Mutations in a minibinder against a Haloferax twin-arginine translocation signal domain-containing protein

Target sequence: MNERMDNQRSRRSFLKRSAVATAGISGLSIGMIGSSAAASTKYYVVYKSQKGSGINKKSKLQARVEWDVKDGILTYAEYSLSGNAGGVGEEFNGITYETESGGVGEGYYTVYAEGDYYGFQGSAGDYKHTIEVQVQDDGSSHANTSHRTVKVDEGTR

Starting binder, 64 residues: MPRIRVKLYPPPGVPPVEVEPADEEEARIFRDFMEFVWRLARRDPAEALRRFREYIRRYEERRQ

Computed backbone of the complex, before any changes:
């Protein structure tokens, strides 16, 4: 994989309440339960789903996940997403759906997202990227994507 | 049992909505509904937003 990493598009995961949503759901952060930063190992990883070949710009959906671990338990977990359209006449219409499970207090954290895309190809154009990233209390990670899976970057922070 | 948190992003005009499905099947139903909403929005954005708002209203009523 010889892809240029774009990890500068950090978008923090945040949960927002909307006027239509049930109020108790809107502030759904994984929770910033108190932790000792000096004792935690701080990890990150960046994966993307990528579609396209040849000379045209490739479309992508990218997820960055950050998590901290102390004593086998996650003490921090956040994610951010970004997407780009492919070549001329194509669009990235936005993220349409996100989920997260696990996180603070658990041994894992899983995020999933879908993005809606338009790619011009005669009469057919609509498609999506999906990306699922799971991270573990040992610093390891795994991704499952709808198109080519690329691990863009990983490490400690 | 792991808790699942879901954020639904309608087309522009209505803010995102957060829900807590009871299980993975309900999460999939939300996902499929969002696919329908975005597909509808390509042809009739006002109807897509109306359908989204009605769906969320019904969901919230069921939780009362």
């Amino acid at each position: 994989m010889n892809e240029r990493m774009d990890n500068q598009r950090s978008r923090r995961s945040f949960l927002k309440r909307s006027a239509v949503a049930t109020a108790g759901i809107s502030g759904l952060s994984i929770g910033m339960i108190g932790s000792s930063a000096a004792a935690s190992t701080k990890y990150y990883v960046v994966y993307k789903s990528q579609k396209g070949s040849g000379i045209n710009k490739k479309s992508k959906l990218q997820a960055r996940v950050e998590w901290d671990v102390k004593d086998g338990i996650l003490t921090y977990a956040e994610y951010s997403l970004s997407g780009n359209a492919g070549g001329v006449g194509e669009e990235f219409n936005g993220i349409t759906y996100e989920t997260e499970s696990g996180g603070v207090g658990e041994g894992y954290y899983t995020v999933y997202a879908e993005g809606d895309y338009y790619g011009f190809q005669g009469s057919a154009g609509d498609y999506k990227h999906t990306i699922e990233v799971q991270v573990q209390d040992d610093g390891s990670s795994h991704a499952n994507t709808s198109h080519r899976t690329v691990k863009v970057d990983e490490g400690t922070r | 049992m792991p808790r699942i948190r879901v954020k639904l992003y309608p087309p522009p005009g209505v803010p995102p909505v957060e829900v807590e499905p009871a299980d993975e099947e309900e999460a999939r139903i939300f996902r499929d509904f969002m696919e329908f909403v975005w597909r509808l929005a390509r042809r009739d954005p006002a109807e897509a937003l109306r359908r989204f708002r009605e769906y969320i209203r019904r969901y919230e009523e069921r939780r009362q």

The site lay on the target's β-strands, between Asn93 and Lys128. The binder's first strand paired with target Thr96, Glu98 and Glu100 through backbone hydrogen bonds, while its first helix lay across neighbouring side chains. All structures and binding outcomes described here were computed, not measured.

Step 1 put glycine in place of binder Ala27, which was predicted to hinder binding greatly. Ala27, in the first helix, had made a backbone hydrogen bond to target Tyr97, and the variant could not be placed reliably on the target. Glycine retains that backbone, so its flexibility may instead have loosened the helix. The starting binder remained the reference, the best design so far, on which each step was built and against which it was judged.

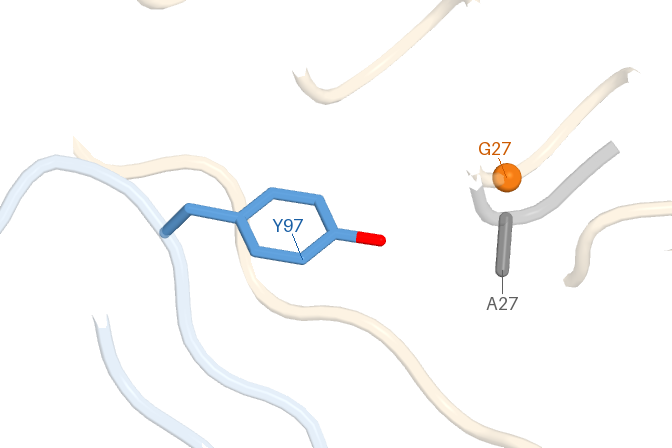
Glycine in place of Ala27 near target Tyr97, with the old side chain gray, the new orange and target residues blue. Only one of the repeated predictions is pictured each time, with dashes for its possible hydrogen bonds; a bond that most other predictions lack is treated as absent in the text.

In step 2, valine in place of Ile4 and glutamine in place of Pro11 were expected to tighten binding. Strand residue 4 only grazed target Thr99, Glu100 and Ser101 before and after, and loop residue 11 made no lasting contact in either form. The binder shifted, however, and its Trp38 gained packing against target Gly94. Neither mutation could be credited alone, and both entered the reference.

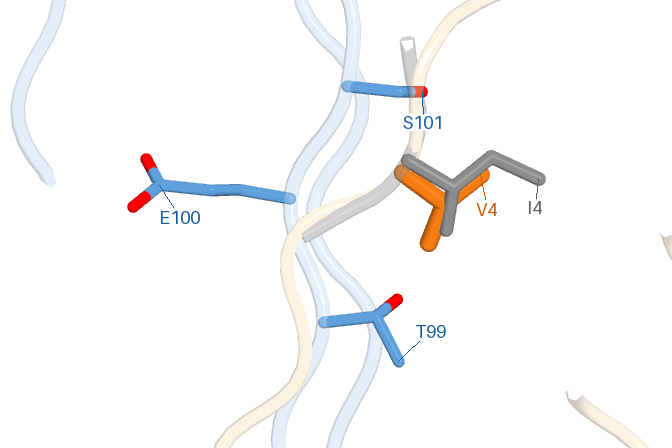
Valine in place of Ile4 near target Thr99, Glu100 and Ser101.

Step 3 concerned tyrosine in place of Arg42. It hurt predicted binding severely and was discarded. This first-helix arginine had formed salt bridges with target Asp116 and Asp126, and no dependable complex emerged without it. A neutral ring probably could not substitute for a positive charge beside two carboxylates.

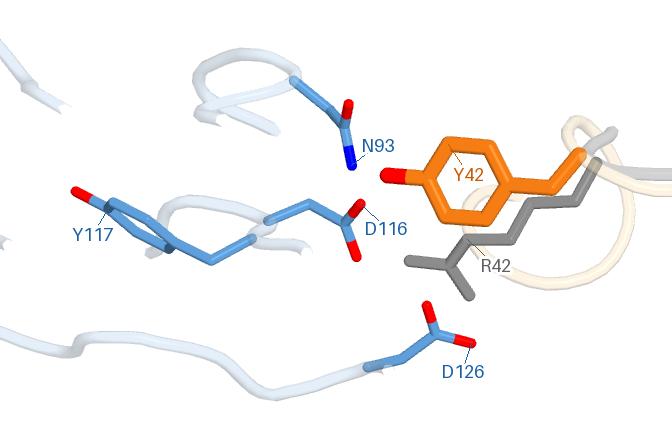
Tyrosine in place of Arg42, overlaid on the earlier pose near target Asp116 and Asp126.

In step 4, threonine in place of Val6 was computed to help binding greatly. This strand position kept its packing against target Tyr97 and Thr99 and gained a hydrogen bond to Thr99. Threonine has nearly the shape of valine but carries a hydroxyl, which probably suited this partly polar surface. Binder Arg5 also gained a backbone hydrogen bond to Thr99, while Ala27 lost its bond to Tyr97. The variant became the reference.

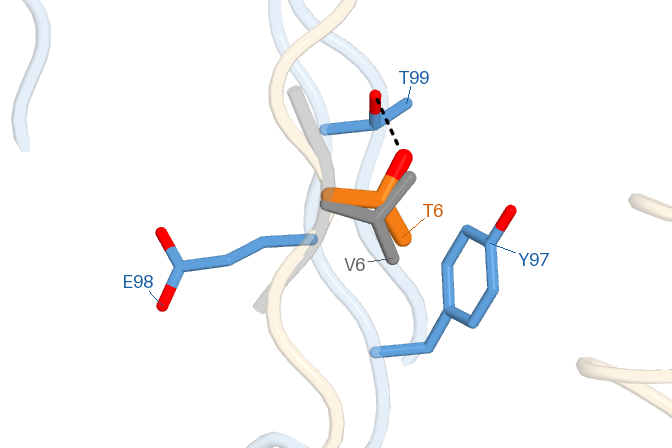
Threonine in place of Val6 near target Tyr97, Glu98 and Thr99.

Introducing tyrosine in place of Lys7 in step 5 was expected to make binding much weaker, and the reference stood. Lys7 had paired its strand backbone with target Glu98 and rested against that residue; the variant's position was uncertain. A flexible, positive side chain may suit this acidic neighbour better than a bulky ring.

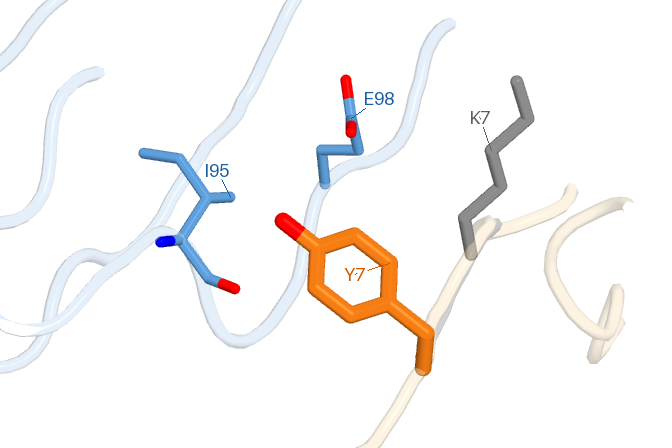
Tyrosine in place of Lys7, overlaid on the earlier pose near target Ile95 and Glu98.

Step 6 combined leucine in place of Thr6 with phenylalanine in place of Tyr9. Predicted binding fell sharply, with no reliable complex, and neither was kept. Each mutation removed a hydroxyl from the strand, where Thr6 had hydrogen-bonded to target Thr99 and Tyr9 to target Glu98. Either loss, or leucine's greater bulk, could have been responsible.

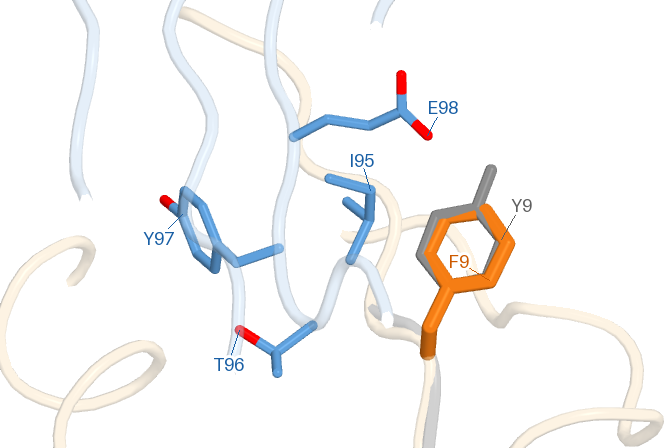
Phenylalanine in place of Tyr9, overlaid on the earlier pose near target Ile95 to Glu98.

In step 7, glutamate in place of Ala27 strongly hindered modelled binding and was dropped. The alanine now only brushed target Tyr97, yet the variant lacked a well-defined placement. Together with the glycine result, this suggested a preference for a small, helix-forming residue.

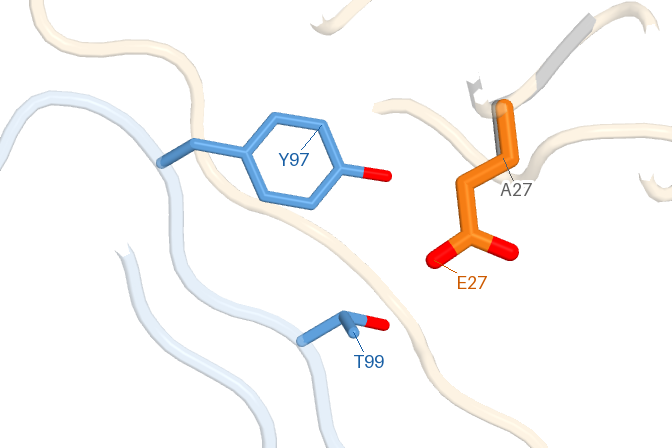
Glutamate in place of Ala27, overlaid on the earlier pose near target Tyr97 and Thr99.

Glutamine in place of Phe30 and leucine in place of Arg31, in step 8, were expected to weaken binding greatly and were not retained. In the first helix, Phe30 had lightly touched target Tyr97, while Arg31 lay against Tyr97, Tyr112 and Glu114 and formed a salt bridge with the last. No convincing complex remained, perhaps because leucine could not make that bridge or because glutamine disturbed the binder's own packing.

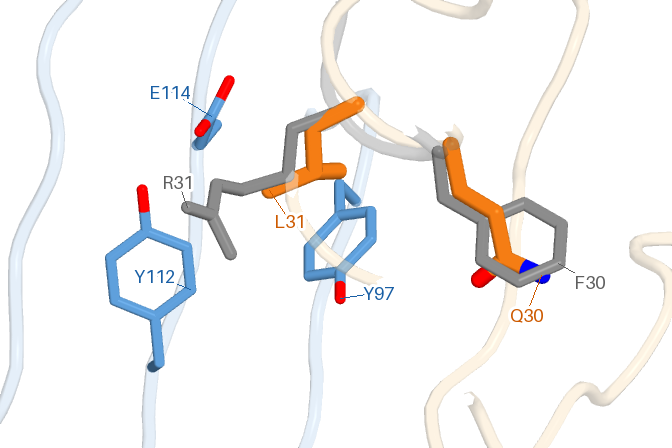
Glutamine and leucine in place of Phe30 and Arg31, overlaid on the earlier pose near target Tyr97, Tyr112 and Glu114.

Step 9 examined lysine in place of Pro21. It hurt predicted binding badly, left the binder's position unresolved and was rejected. This loop proline had only skimmed target Tyr97, so the contacts did not explain the loss, although its rigidity may have shaped the loop.

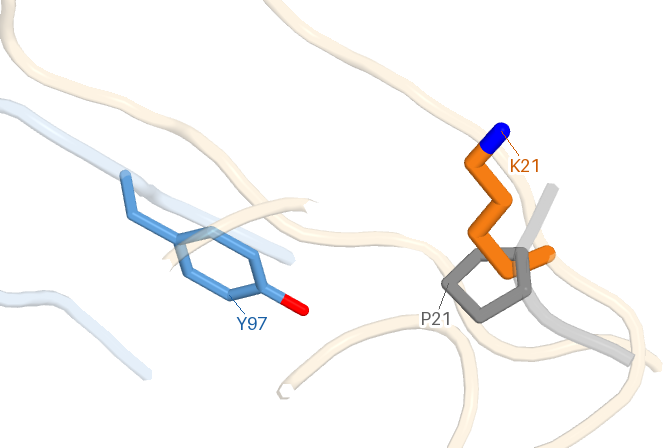
Lysine in place of Pro21, overlaid on the earlier pose near target Tyr97.

In step 10, histidine in place of Tyr9 and asparagine in place of Trp38 greatly impaired computed binding, and the reference was unchanged. Tyr9 had packed against target Ile95, Thr96 and Glu98, and Trp38, from the first helix, had covered Asn93, Gly94, Thr96 and Asp116. The variant had no dependable placement, plausibly because smaller side chains covered less surface, though the two effects were not separable.

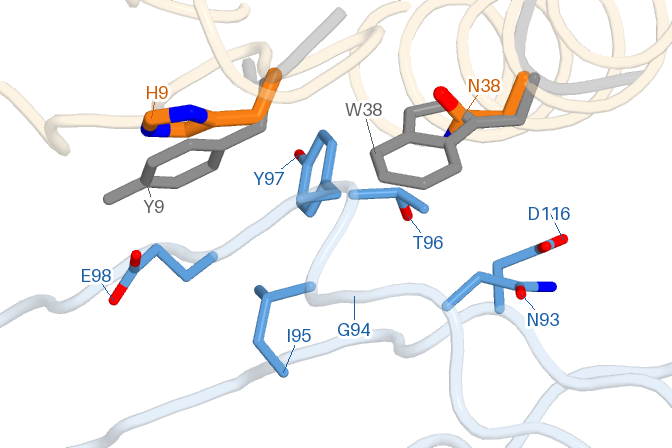
Histidine and asparagine in place of Tyr9 and Trp38, overlaid on the earlier pose near target Asn93 to Glu98 and Asp116.

With glutamate in place of Arg3 in step 11, binding was expected to be far weaker, and arginine was retained. This loop residue had only marginal contact with target Glu100, Ser101 and Gly102, but the variant gave no clear complex. Reversing the charge near Glu100 may have introduced repulsion.

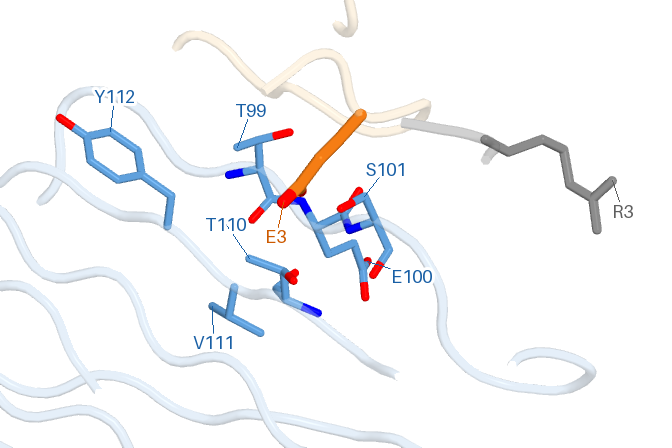
Glutamate in place of Arg3, overlaid on the earlier pose near target Thr99, Glu100 and Ser101.

Step 12 paired proline in place of Arg3 with isoleucine in place of Lys7. Modelled binding suffered greatly, and both were discarded. The pair removed positive charges near target Glu100 and Glu98, which might explain why the binder could no longer be located reliably. Proline could also have constrained the approach to the strand.

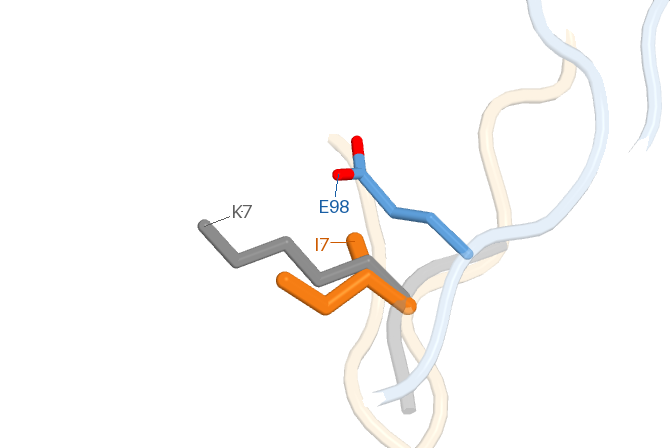
Isoleucine in place of Lys7, overlaid on the earlier pose near target Glu98.

In step 13, threonine in place of Arg5 and arginine in place of Lys7 were predicted to hinder binding severely and were not kept. Besides its backbone bonds, Arg5 had packed against target Glu100 and formed a salt bridge with it. The variant's placement was doubtful. Since position 7 stayed positive, losing that bridge was a plausible cause, but neither mutation was tested alone.

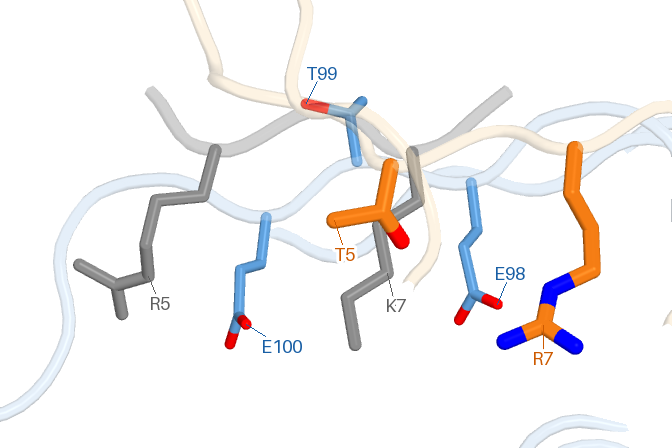
Threonine and arginine in place of Arg5 and Lys7, overlaid on the earlier pose near target Glu98 to Glu100.

Arginine in place of Tyr9 and glutamate in place of Arg53, in step 14, were expected to make binding much weaker and were dropped. The binder shifted, and Arg9 kept the backbone bond to target Thr96 but lost tyrosine's packing and its hydrogen bond to Glu98. Residue 53, in the second helix, had no persistent target contact before or after. This pointed to the lost ring, without excluding an indirect effect of Glu53.

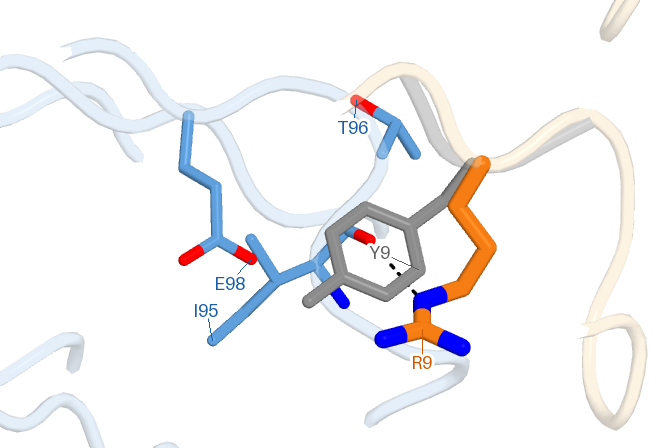
Arginine in place of Tyr9 near target Ile95, Thr96 and Glu98, with the old binder overlaid on the new pose.

Step 15 involved arginine in place of Ala27 and glutamate in place of Trp38. Predicted binding dropped steeply, with no trustworthy complex, and the reference stood. Glutamate replaced a broad ring with a negative charge near target Asp116, while arginine added bulk near target Tyr97; either might have been disruptive.

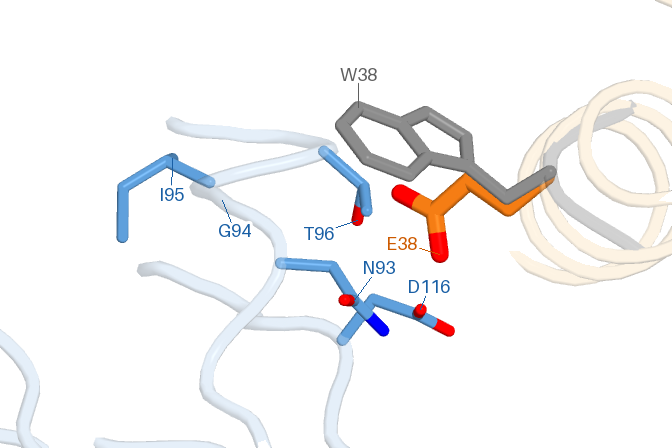
Glutamate in place of Trp38, overlaid on the earlier pose near target Asn93 to Thr96 and Asp116.

In step 16, aspartate in place of Met34 greatly hindered computed binding and was rejected. The methionine had made slight contact with target Thr96 and Tyr97, and the variant found no clear position. Short, charged and a poor helix former, aspartate may have unsettled the first helix or its packing.

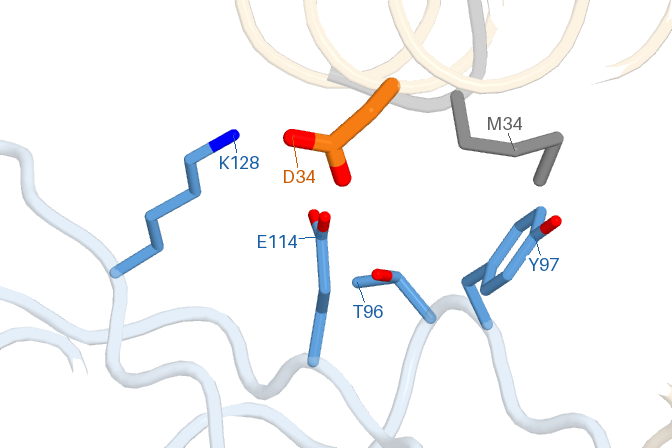
Aspartate in place of Met34, overlaid on the earlier pose near target Thr96, Tyr97, Glu114 and Lys128.

Introducing tyrosine in place of Arg5 and arginine in place of Phe30 in step 17 was expected to weaken binding sharply, and neither was kept. Tyrosine could not form the salt bridge to target Glu100, and arginine brought charge to a hydrophobic position near target Tyr97. Either could explain the absence of a reliable complex.

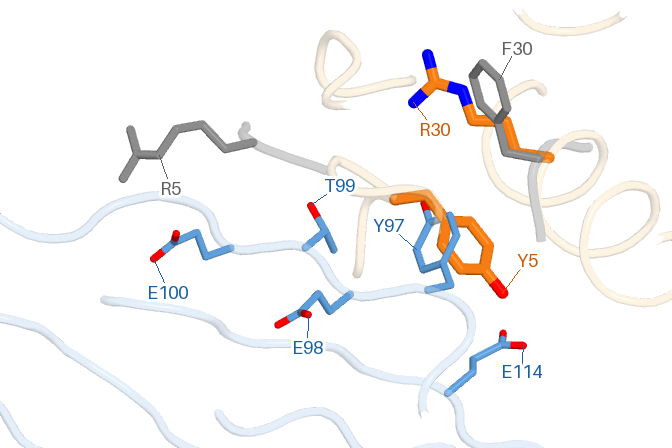
Tyrosine and arginine in place of Arg5 and Phe30, overlaid on the earlier pose near target Tyr97 to Glu100 and Glu114.

The best design was that of step 4, carrying Val4, Thr6 and Gln11. Its interface was modelled with confidence, and it was predicted to bind far better than the starting binder.

Final sequence: MPRVRTKLYPQPGVPPVEVEPADEEEARIFRDFMEFVWRLARRDPAEALRRFREYIRRYEERRQ

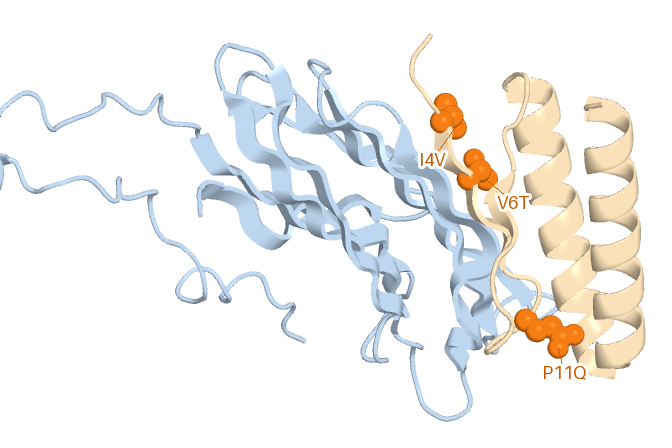
The final complex, with the target pale blue, the binder pale orange and side chains that differ from the start as orange spheres.

Overall, the predictions favored a binder strand paired with target Thr96 to Glu100, presenting Arg5 to Glu100, Lys7 to Glu98, and the ring and hydroxyl of Tyr9 to Ile95, Thr96 and Glu98. The clearest gain came from a small hydroxyl-bearing residue, threonine, at position 6 beside target Thr99. On the helix, they favored a broad aromatic residue at 38 and arginines at 31 and 42, facing target Glu114 and the Asp116 and Asp126 pair, although the evidence for positions 5, 9, 31 and 38 came only from paired mutations. Binder Pro2, Leu8, Glu35 and Arg39 also made contacts but were never varied. The predictions disfavored removing positive charge near the target's acidic residues, shrinking the aromatic contacts, and the replacements tried at Pro21, Ala27, Phe30 and Met34, which scarcely met the target but may have held the binder in shape.